# Mutating a minibinder against a secreted Hymenobacter protein

The target is a secreted protein from Hymenobacter.

Target sequence: MLSTLILSGLLALNPFAAPQPRAPFVAASAVAASLEPCRLYGSVYLERDPSRRGFCFGAVYEEPEEAFADVLVFPESNKLFADKPGLWYFTETRDFADYVLFVSPNRGLADFSISYTKVRSFAGCRKQ

Starting binder: SEEIEREFREDVEALVRMYDEGLRKQEQRPEVQAMPEAEQRARLRAIRELANRLLAHLIRNFEARLAAAQ

This is the structural model for those sequences.
Amino acid sequence: MLSTLILSGLLALNPFAAPQPRAPFVAASAVAASLEPCRLYGSVYLERDPSRRGFCFGAVYEEPEEAFADVLVFPESNKLFADKPGLWYFTETRDFADYVLFVSPNRGLADFSISYTKVRSFAGCRKQ
Amino acid sequence: SEEIEREFREDVEALVRMYDEGLRKQEQRPEVQAMPEAEQRARLRAIRELANRLLAHLIRNFEARLAAAQ
Repeated sequence: MLSTLILSGLLALNPFAAPQPRAPFVAASAVAASLEPCRLYGSVYLERDPSRRGFCFGAVYEEPEEAFADVLVFPESNKLFADKPGLWYFTETRDFADYVLFVSPNRGLADFSISYTKVRSFAGCRKQ
Repeated sequence: SEEIEREFREDVEALVRMYDEGLRKQEQRPEVQAMPEAEQRARLRAIRELANRLLAHLIRNFEARLAAAQ
């Protein structure tokens, strides 16, 4: 009874009301025009060509030691599994990536650093 | 429940290996040995702090999985 009324209301997201609440990330996209490293997940293409830096969402440094990276990344085998922060599915092309990140050889020119982990449970934000 | 406990033990073992490897790298790398002593200590602290944070995370995840399995 109660769930039916709630479901009917949601399904009747009426065509007369401007769709005020857009995708939940519209406002976050506008606010997060800046990069939020600890929230990134999904498909990622690593751009290594410096001439294409301007087309990248941000820049990342590949830190070899886990303790010194901002984010621990577990490379997922399938995009569907890359569903939480730090779980990244690496694509072979830009066309299928949710994010294109430039790989900077210089930590000072990168927005954040990552280190790869083979343990899925370790993936995520190194910061508290 | 046996699967959850086994995965937790495996993750803790992997954490211990990561911690030991991190310490070993600091001792074996000449560029680290050339650093000021204060910087060497800060690096060791960072390695320990990561291990502690990951352990706390693993414990919370283990407890949550046990609760969900009941």

Every structure and outcome here is a computational prediction, not a lab measurement.

## The surface between the target's E65 and F122

Q: Is binding preserved, improved or reduced after the binder mutations L15A, R29D and H57Q?

A: Reduced, the prediction says. A15 on helix 1 and Q57 on helix 3 keep their contacts with the target's F122 and S121. In the loop, D29 gives up a salt bridge to the target's E65, which probably repels it. The binder shifts, and its Q26 and R43 also lose their bonds to E65. The starting design remains the running best.

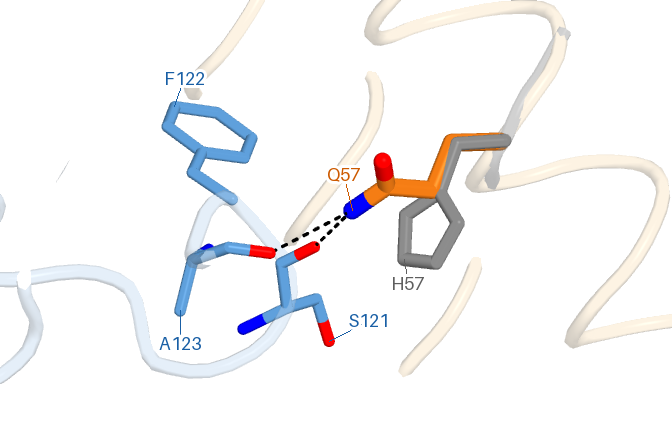
H57Q near target S121, F122 and A123, with the old binder overlaid on the new pose (old side chain gray, new orange, target blue). Only one of the repeated predictions is pictured each time, with dashes for its possible hydrogen bonds; the description keeps to bonds found in a majority of the models.

Q: Is it true that D11L, R43E and I47K would leave binding unaffected?

A: No, predicted binding drops sharply, and no reliable pose emerges. Leucine cannot make D11's side-chain hydrogen bond to the target's S121. R43E reverses a charge paired with the target's E65, and I47K puts a charge against its A67. Any of these could be responsible.

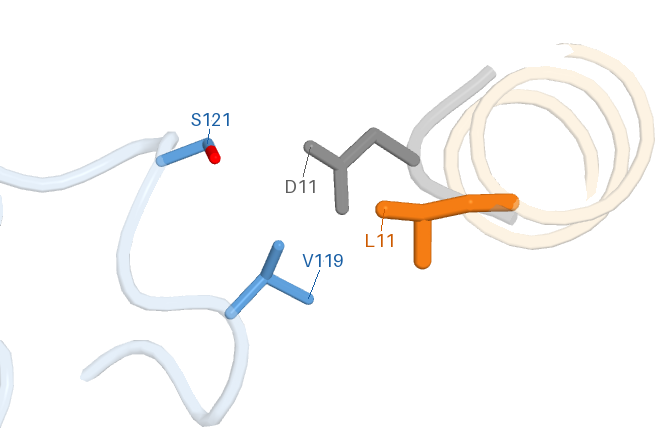
D11L overlaid on the earlier pose, near target V119 and S121.

Q: If the binder carried L54Q and I59V, would it bind more strongly?

A: No, it is expected to weaken greatly, with no clear placement on the target. On helix 3, L54 rests against the target's F122, while I59 has no lasting contact. A polar amide beside that aromatic ring is the likelier problem.

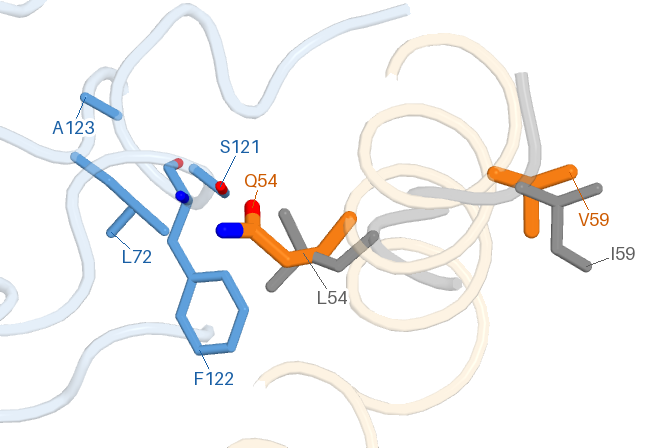
L54Q and I59V overlaid on the earlier pose, near target L72, S121 and F122.

Q: Do M18Q, R43W and I47E preserve, improve or reduce binding?

A: They reduce predicted binding severely, leaving the pose uncertain. M18 normally lies against the target's E66 and F122, and I47 against its A67. Both become polar, with glutamate adding negative charge near an acidic loop. Tryptophan also cannot replace R43's salt bridge.

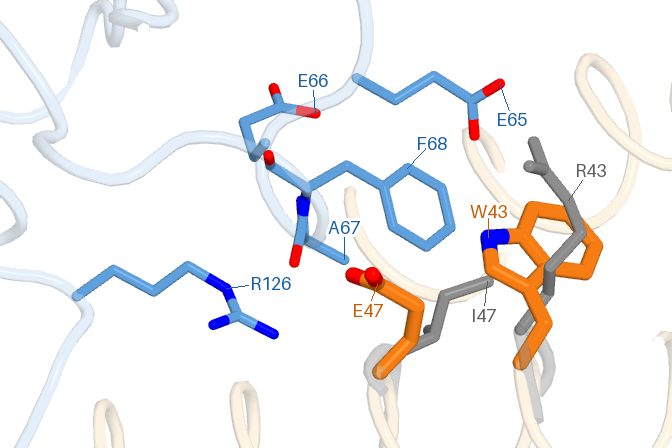
R43W and I47E overlaid on the earlier pose, near target E65, E66, A67 and F68.

Q: Would A51Y and H57Q leave binding unchanged?

A: No, modelled binding falls steeply, with no dependable pose. H57 hydrogen-bonds to the backbone of the target's S121, a bond glutamine retains in the first candidate. A51 has no regular target contact, but a bulky tyrosine there might disturb helix 3's packing.

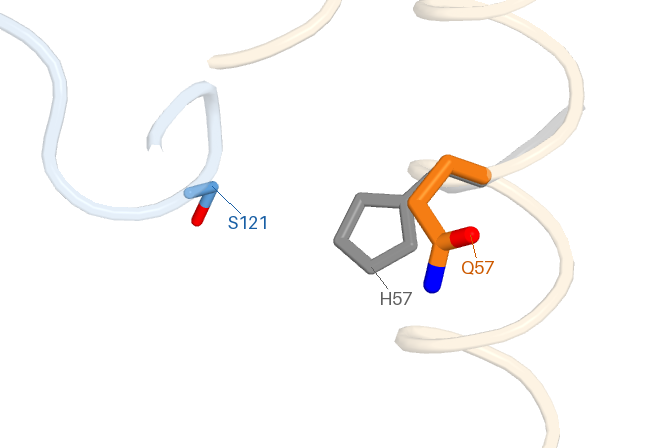
H57Q overlaid on the earlier pose, near target S121.

Q: Would D11L, A46E and L54E strengthen binding?

A: No, predicted binding is far weaker, and the pose is unresolved. Leucine again removes the group that bonds to the target's S121. A46 and L54 normally touch the target's F68 and F122, and those rings are probably poor neighbours for charged glutamates.

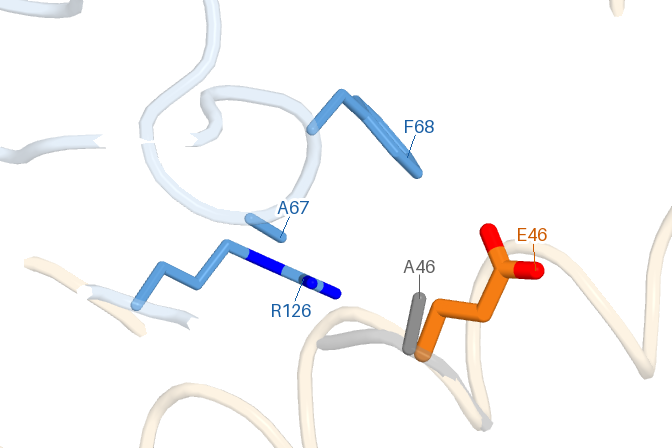
A46E overlaid on the earlier pose, near target A67, F68 and R126.

## Helix 3 beside the target's F122 and R126

Q: Is binding preserved, improved or reduced with R53Q and L58R?

A: Greatly reduced in the prediction, with no trustworthy pose. R53 bonds to the backbone of the target's R126 but sits near its positive charge, so a neutral replacement could ease repulsion. Any such benefit may be outweighed by L58R, which puts a charge where leucine covers the target's F122.

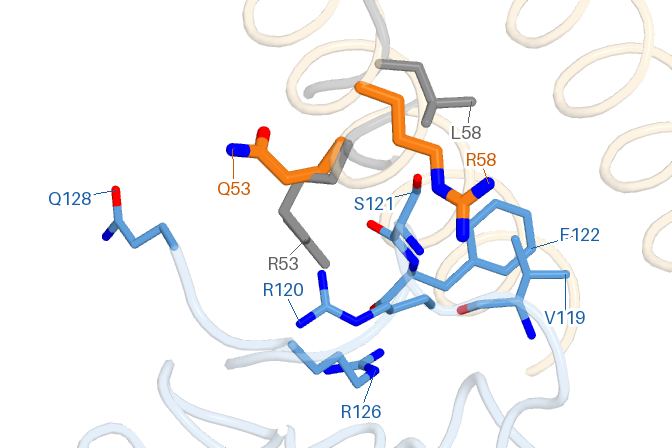
R53Q and L58R overlaid on the earlier pose, near target S121, F122, R126 and Q128.

Q: Is it true that R53V and L58Q would make no difference?

A: No, computed binding drops a long way. In a shifted pose, V53 trades the bond to the target's R126 for contact with its Q128. Q58 leaves the target's F122 and hydrogen-bonds to its S121, while the binder's H57 loses its own bond there. The new contacts apparently cannot replace the old ones.

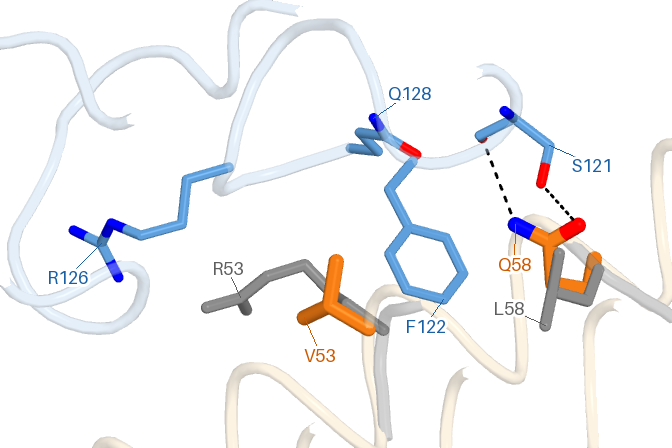
R53V and L58Q near target S121, F122, R126 and Q128.

## The target's acidic loop and C-terminal tail

Q: If the binder carried Q26S and A46N, would binding get stronger?

A: Yes, it is predicted to. The shorter S26 on helix 1 gives up a hydrogen bond and only grazes the target's E65, while N46 stays against its F68. As the pose shifts, the binder's K25 forms a salt bridge with target E66, which binder M18 stops touching. The binder's E49 gains a hydrogen bond to target Q128, and its L54 reaches target R126. This reseating may explain the gain, though neither mutation can claim it alone. This candidate becomes the running best.

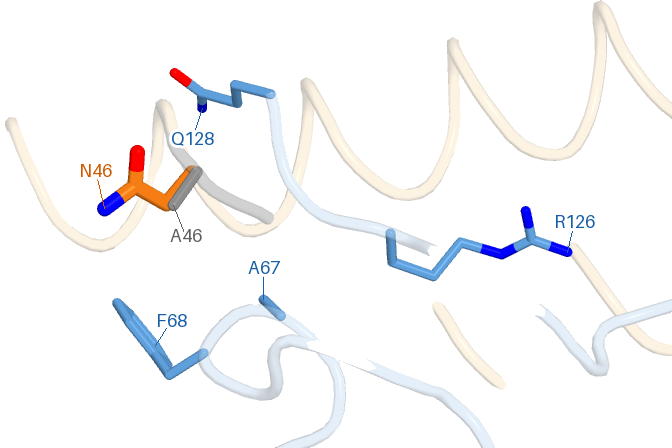
A46N near target A67, F68, R126 and Q128.

Q: Do R29K and E49T preserve, improve or reduce binding?

A: They reduce modelled binding. K29 keeps the salt bridge to the target's E65 but lacks arginine's packing against it, and T49 on helix 3 no longer reaches the target's Q128. The binder moves, and its K25 loses the bridge to target E66.

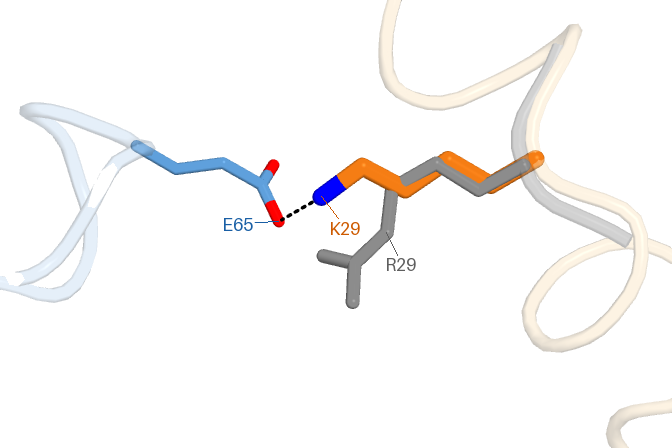
R29K near target E65, with the old binder overlaid on the new pose.

Q: Would A14S, S26G and L58Y leave binding unaffected?

A: No, predicted binding falls sharply, with no convincing pose. A14 and S26 only brush the target, though serine and glycine could loosen helix 1. Tyrosine may also be too large for L58's place against the target's F122.

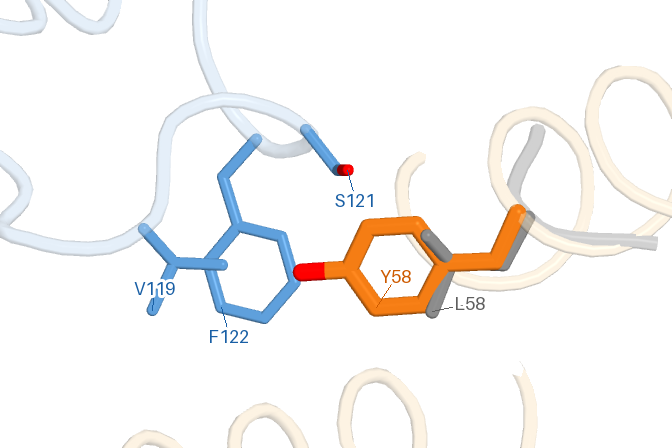
L58Y overlaid on the earlier pose, near target V119, S121 and F122.

Q: Would G22A and R53N make binding stronger?

A: Yes, computed binding improves. N53 keeps the backbone hydrogen bond to the target's R126 and now also nestles against that residue. The binder's H57 gains both packing and a hydrogen bond with R126, and its L55 meets target L10. A small, neutral amide may let the arginine approach, while A22, with no steady target contact, may stabilize helix 1. The binder loses K25's salt bridge, R29's packing and E49's hydrogen bond, yet this candidate becomes the running best.

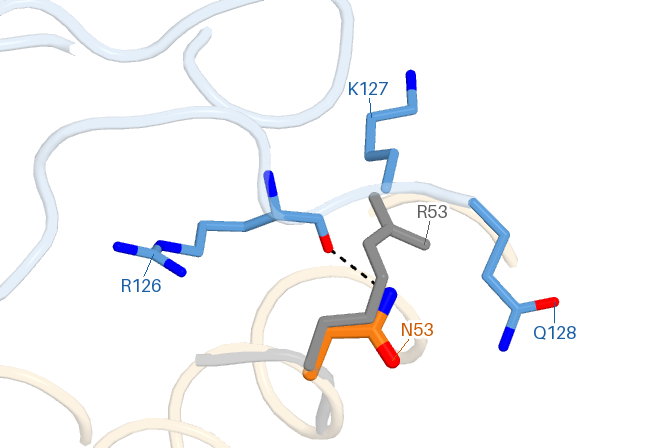
R53N near target R126, K127 and Q128, with the old binder overlaid on the new pose.

## The binding face and its outskirts

Q: Is binding preserved, improved or reduced after N61D and A68R?

A: Preserved, as far as the prediction can tell. Neither helix 3 position engages the target before or after, which probably explains the tolerance for new charges. The running best stays as it is.

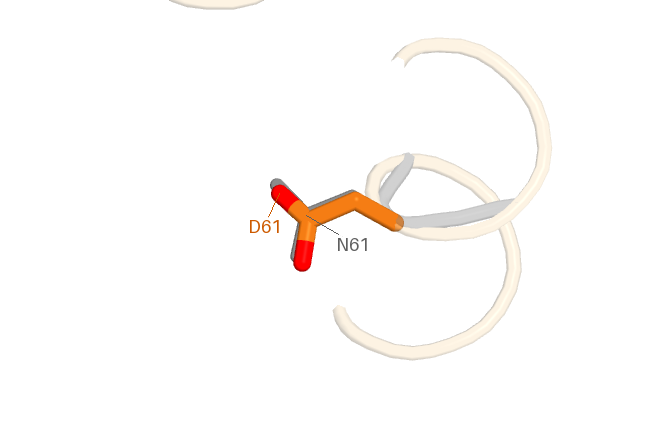
N61D, with no target residue close enough to draw.

Q: Is it true that D11Y, R29K and L54F would leave binding unaffected?

A: No, expected binding drops heavily, and the pose is in doubt. Bulky rings replace D11, the partner of target S121, and L54, which fits against target F122 and R126. Crowding is plausible, and R29K may contribute too.

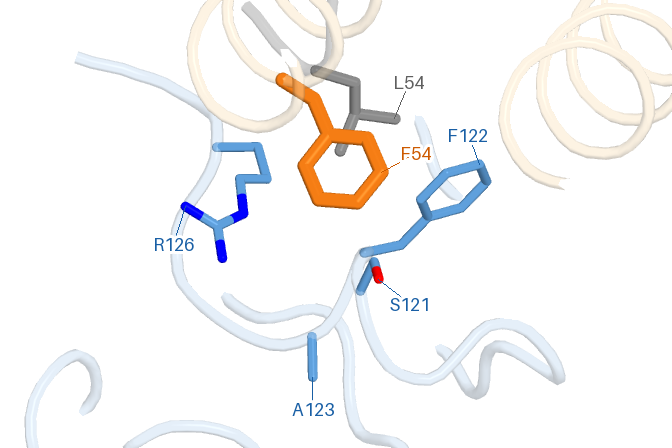
L54F overlaid on the earlier pose, near target S121, F122 and R126.

Q: If the binder carried R43L and N53Q, would it bind more tightly?

A: No, it is predicted to weaken greatly, without a credible pose. Leucine cannot form R43's salt bridge to the target's E65. Glutamine keeps N53's amide, but its extra length may spoil the fit against the target's R126.

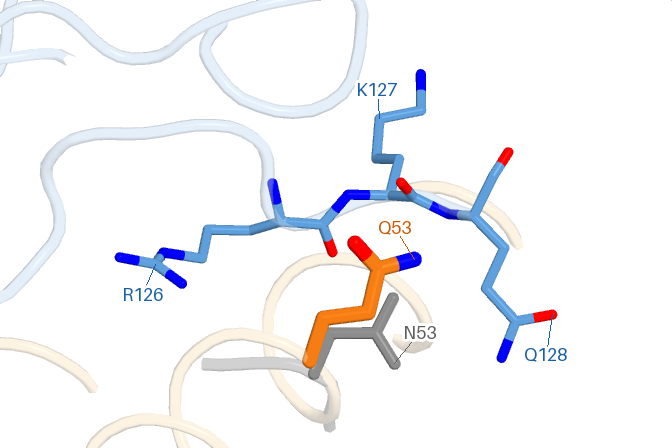
N53Q overlaid on the earlier pose, near target R126, K127 and Q128.

Q: Do N46R and R48Y preserve, improve or reduce binding?

A: They reduce predicted binding. R46 still touches the target's F68 and adds a hydrogen bond to its A67 backbone, while Y48 loses a glancing contact with target F16. The pose shifts, bringing the binder's L54 onto target L72 but separating its N53 from target R126, a loss that may outweigh the gains.

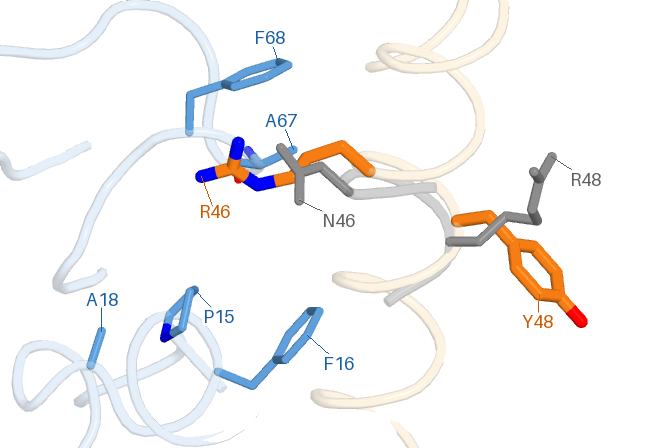
N46R and R48Y near target F16, A67 and F68.

Q: Would E27A, P36S and N61D leave binding unchanged?

A: No, modelled binding rises. These positions lie in helix 1, a loop and helix 3, and none holds a target contact before or after. Elsewhere, the binder's K25 regains its bridge to target E66, and its R29 again lies against target E65. The effect seems indirect, and the contacts do not reveal which mutation causes it. All three join the running best.

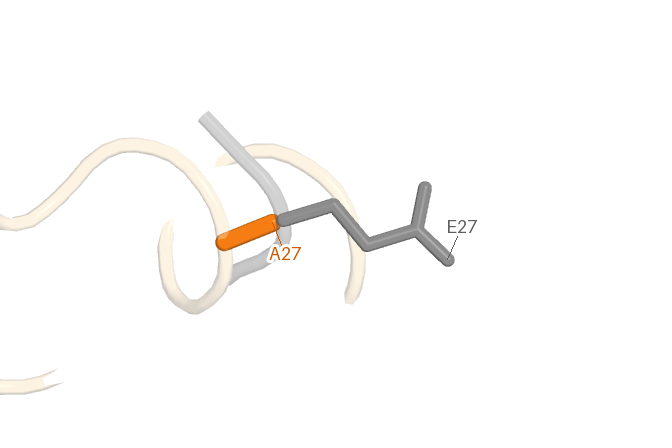
E27A, with no target residue close enough to draw.

## The whole interface

The overall best carries G22A, Q26S, E27A, P36S, A46N, R53N and N61D. It is predicted to bind far better than the starting design, through a confidently modelled interface.

Final binder: SEEIEREFREDVEALVRMYDEALRKSAQRPEVQAMSEAEQRARLRNIRELANNLLAHLIRDFEARLAAAQ

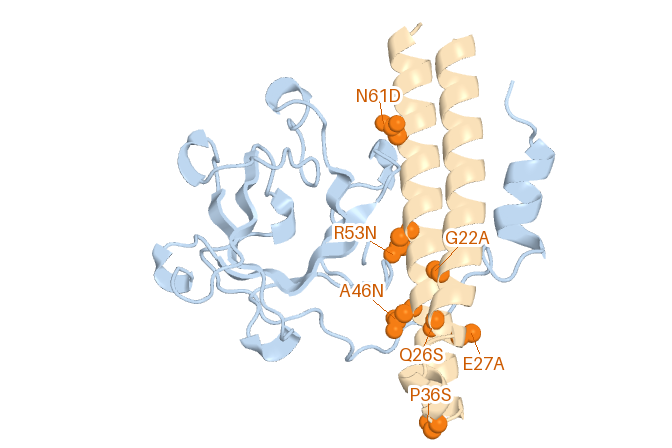
The final complex, with the target pale blue, the binder pale orange and side chains that differ from the start as orange spheres.

The predictions favor nonpolar, nonaromatic side chains around the target's F122, supplied by the binder's L15, M18, L54 and L58. The binder's I47 and L50 similarly cover target A67. Facing the target's acidic E65 and E66, they favor positive charges: K25, R29 and R43.

Polar binder residues complete the fit. D11 and H57 hydrogen-bond to target S121, N53 and H57 hold target R126, and the compact N46 sits beside R43 against target F68.

The predictions disfavor candidates that put acids near the target's acidic loop, replace the binder's D11 or R43, or bring polar, charged or aromatic side chains to binder positions 54 and 58. Because every candidate combines mutations, these preferences are inferences rather than isolated effects.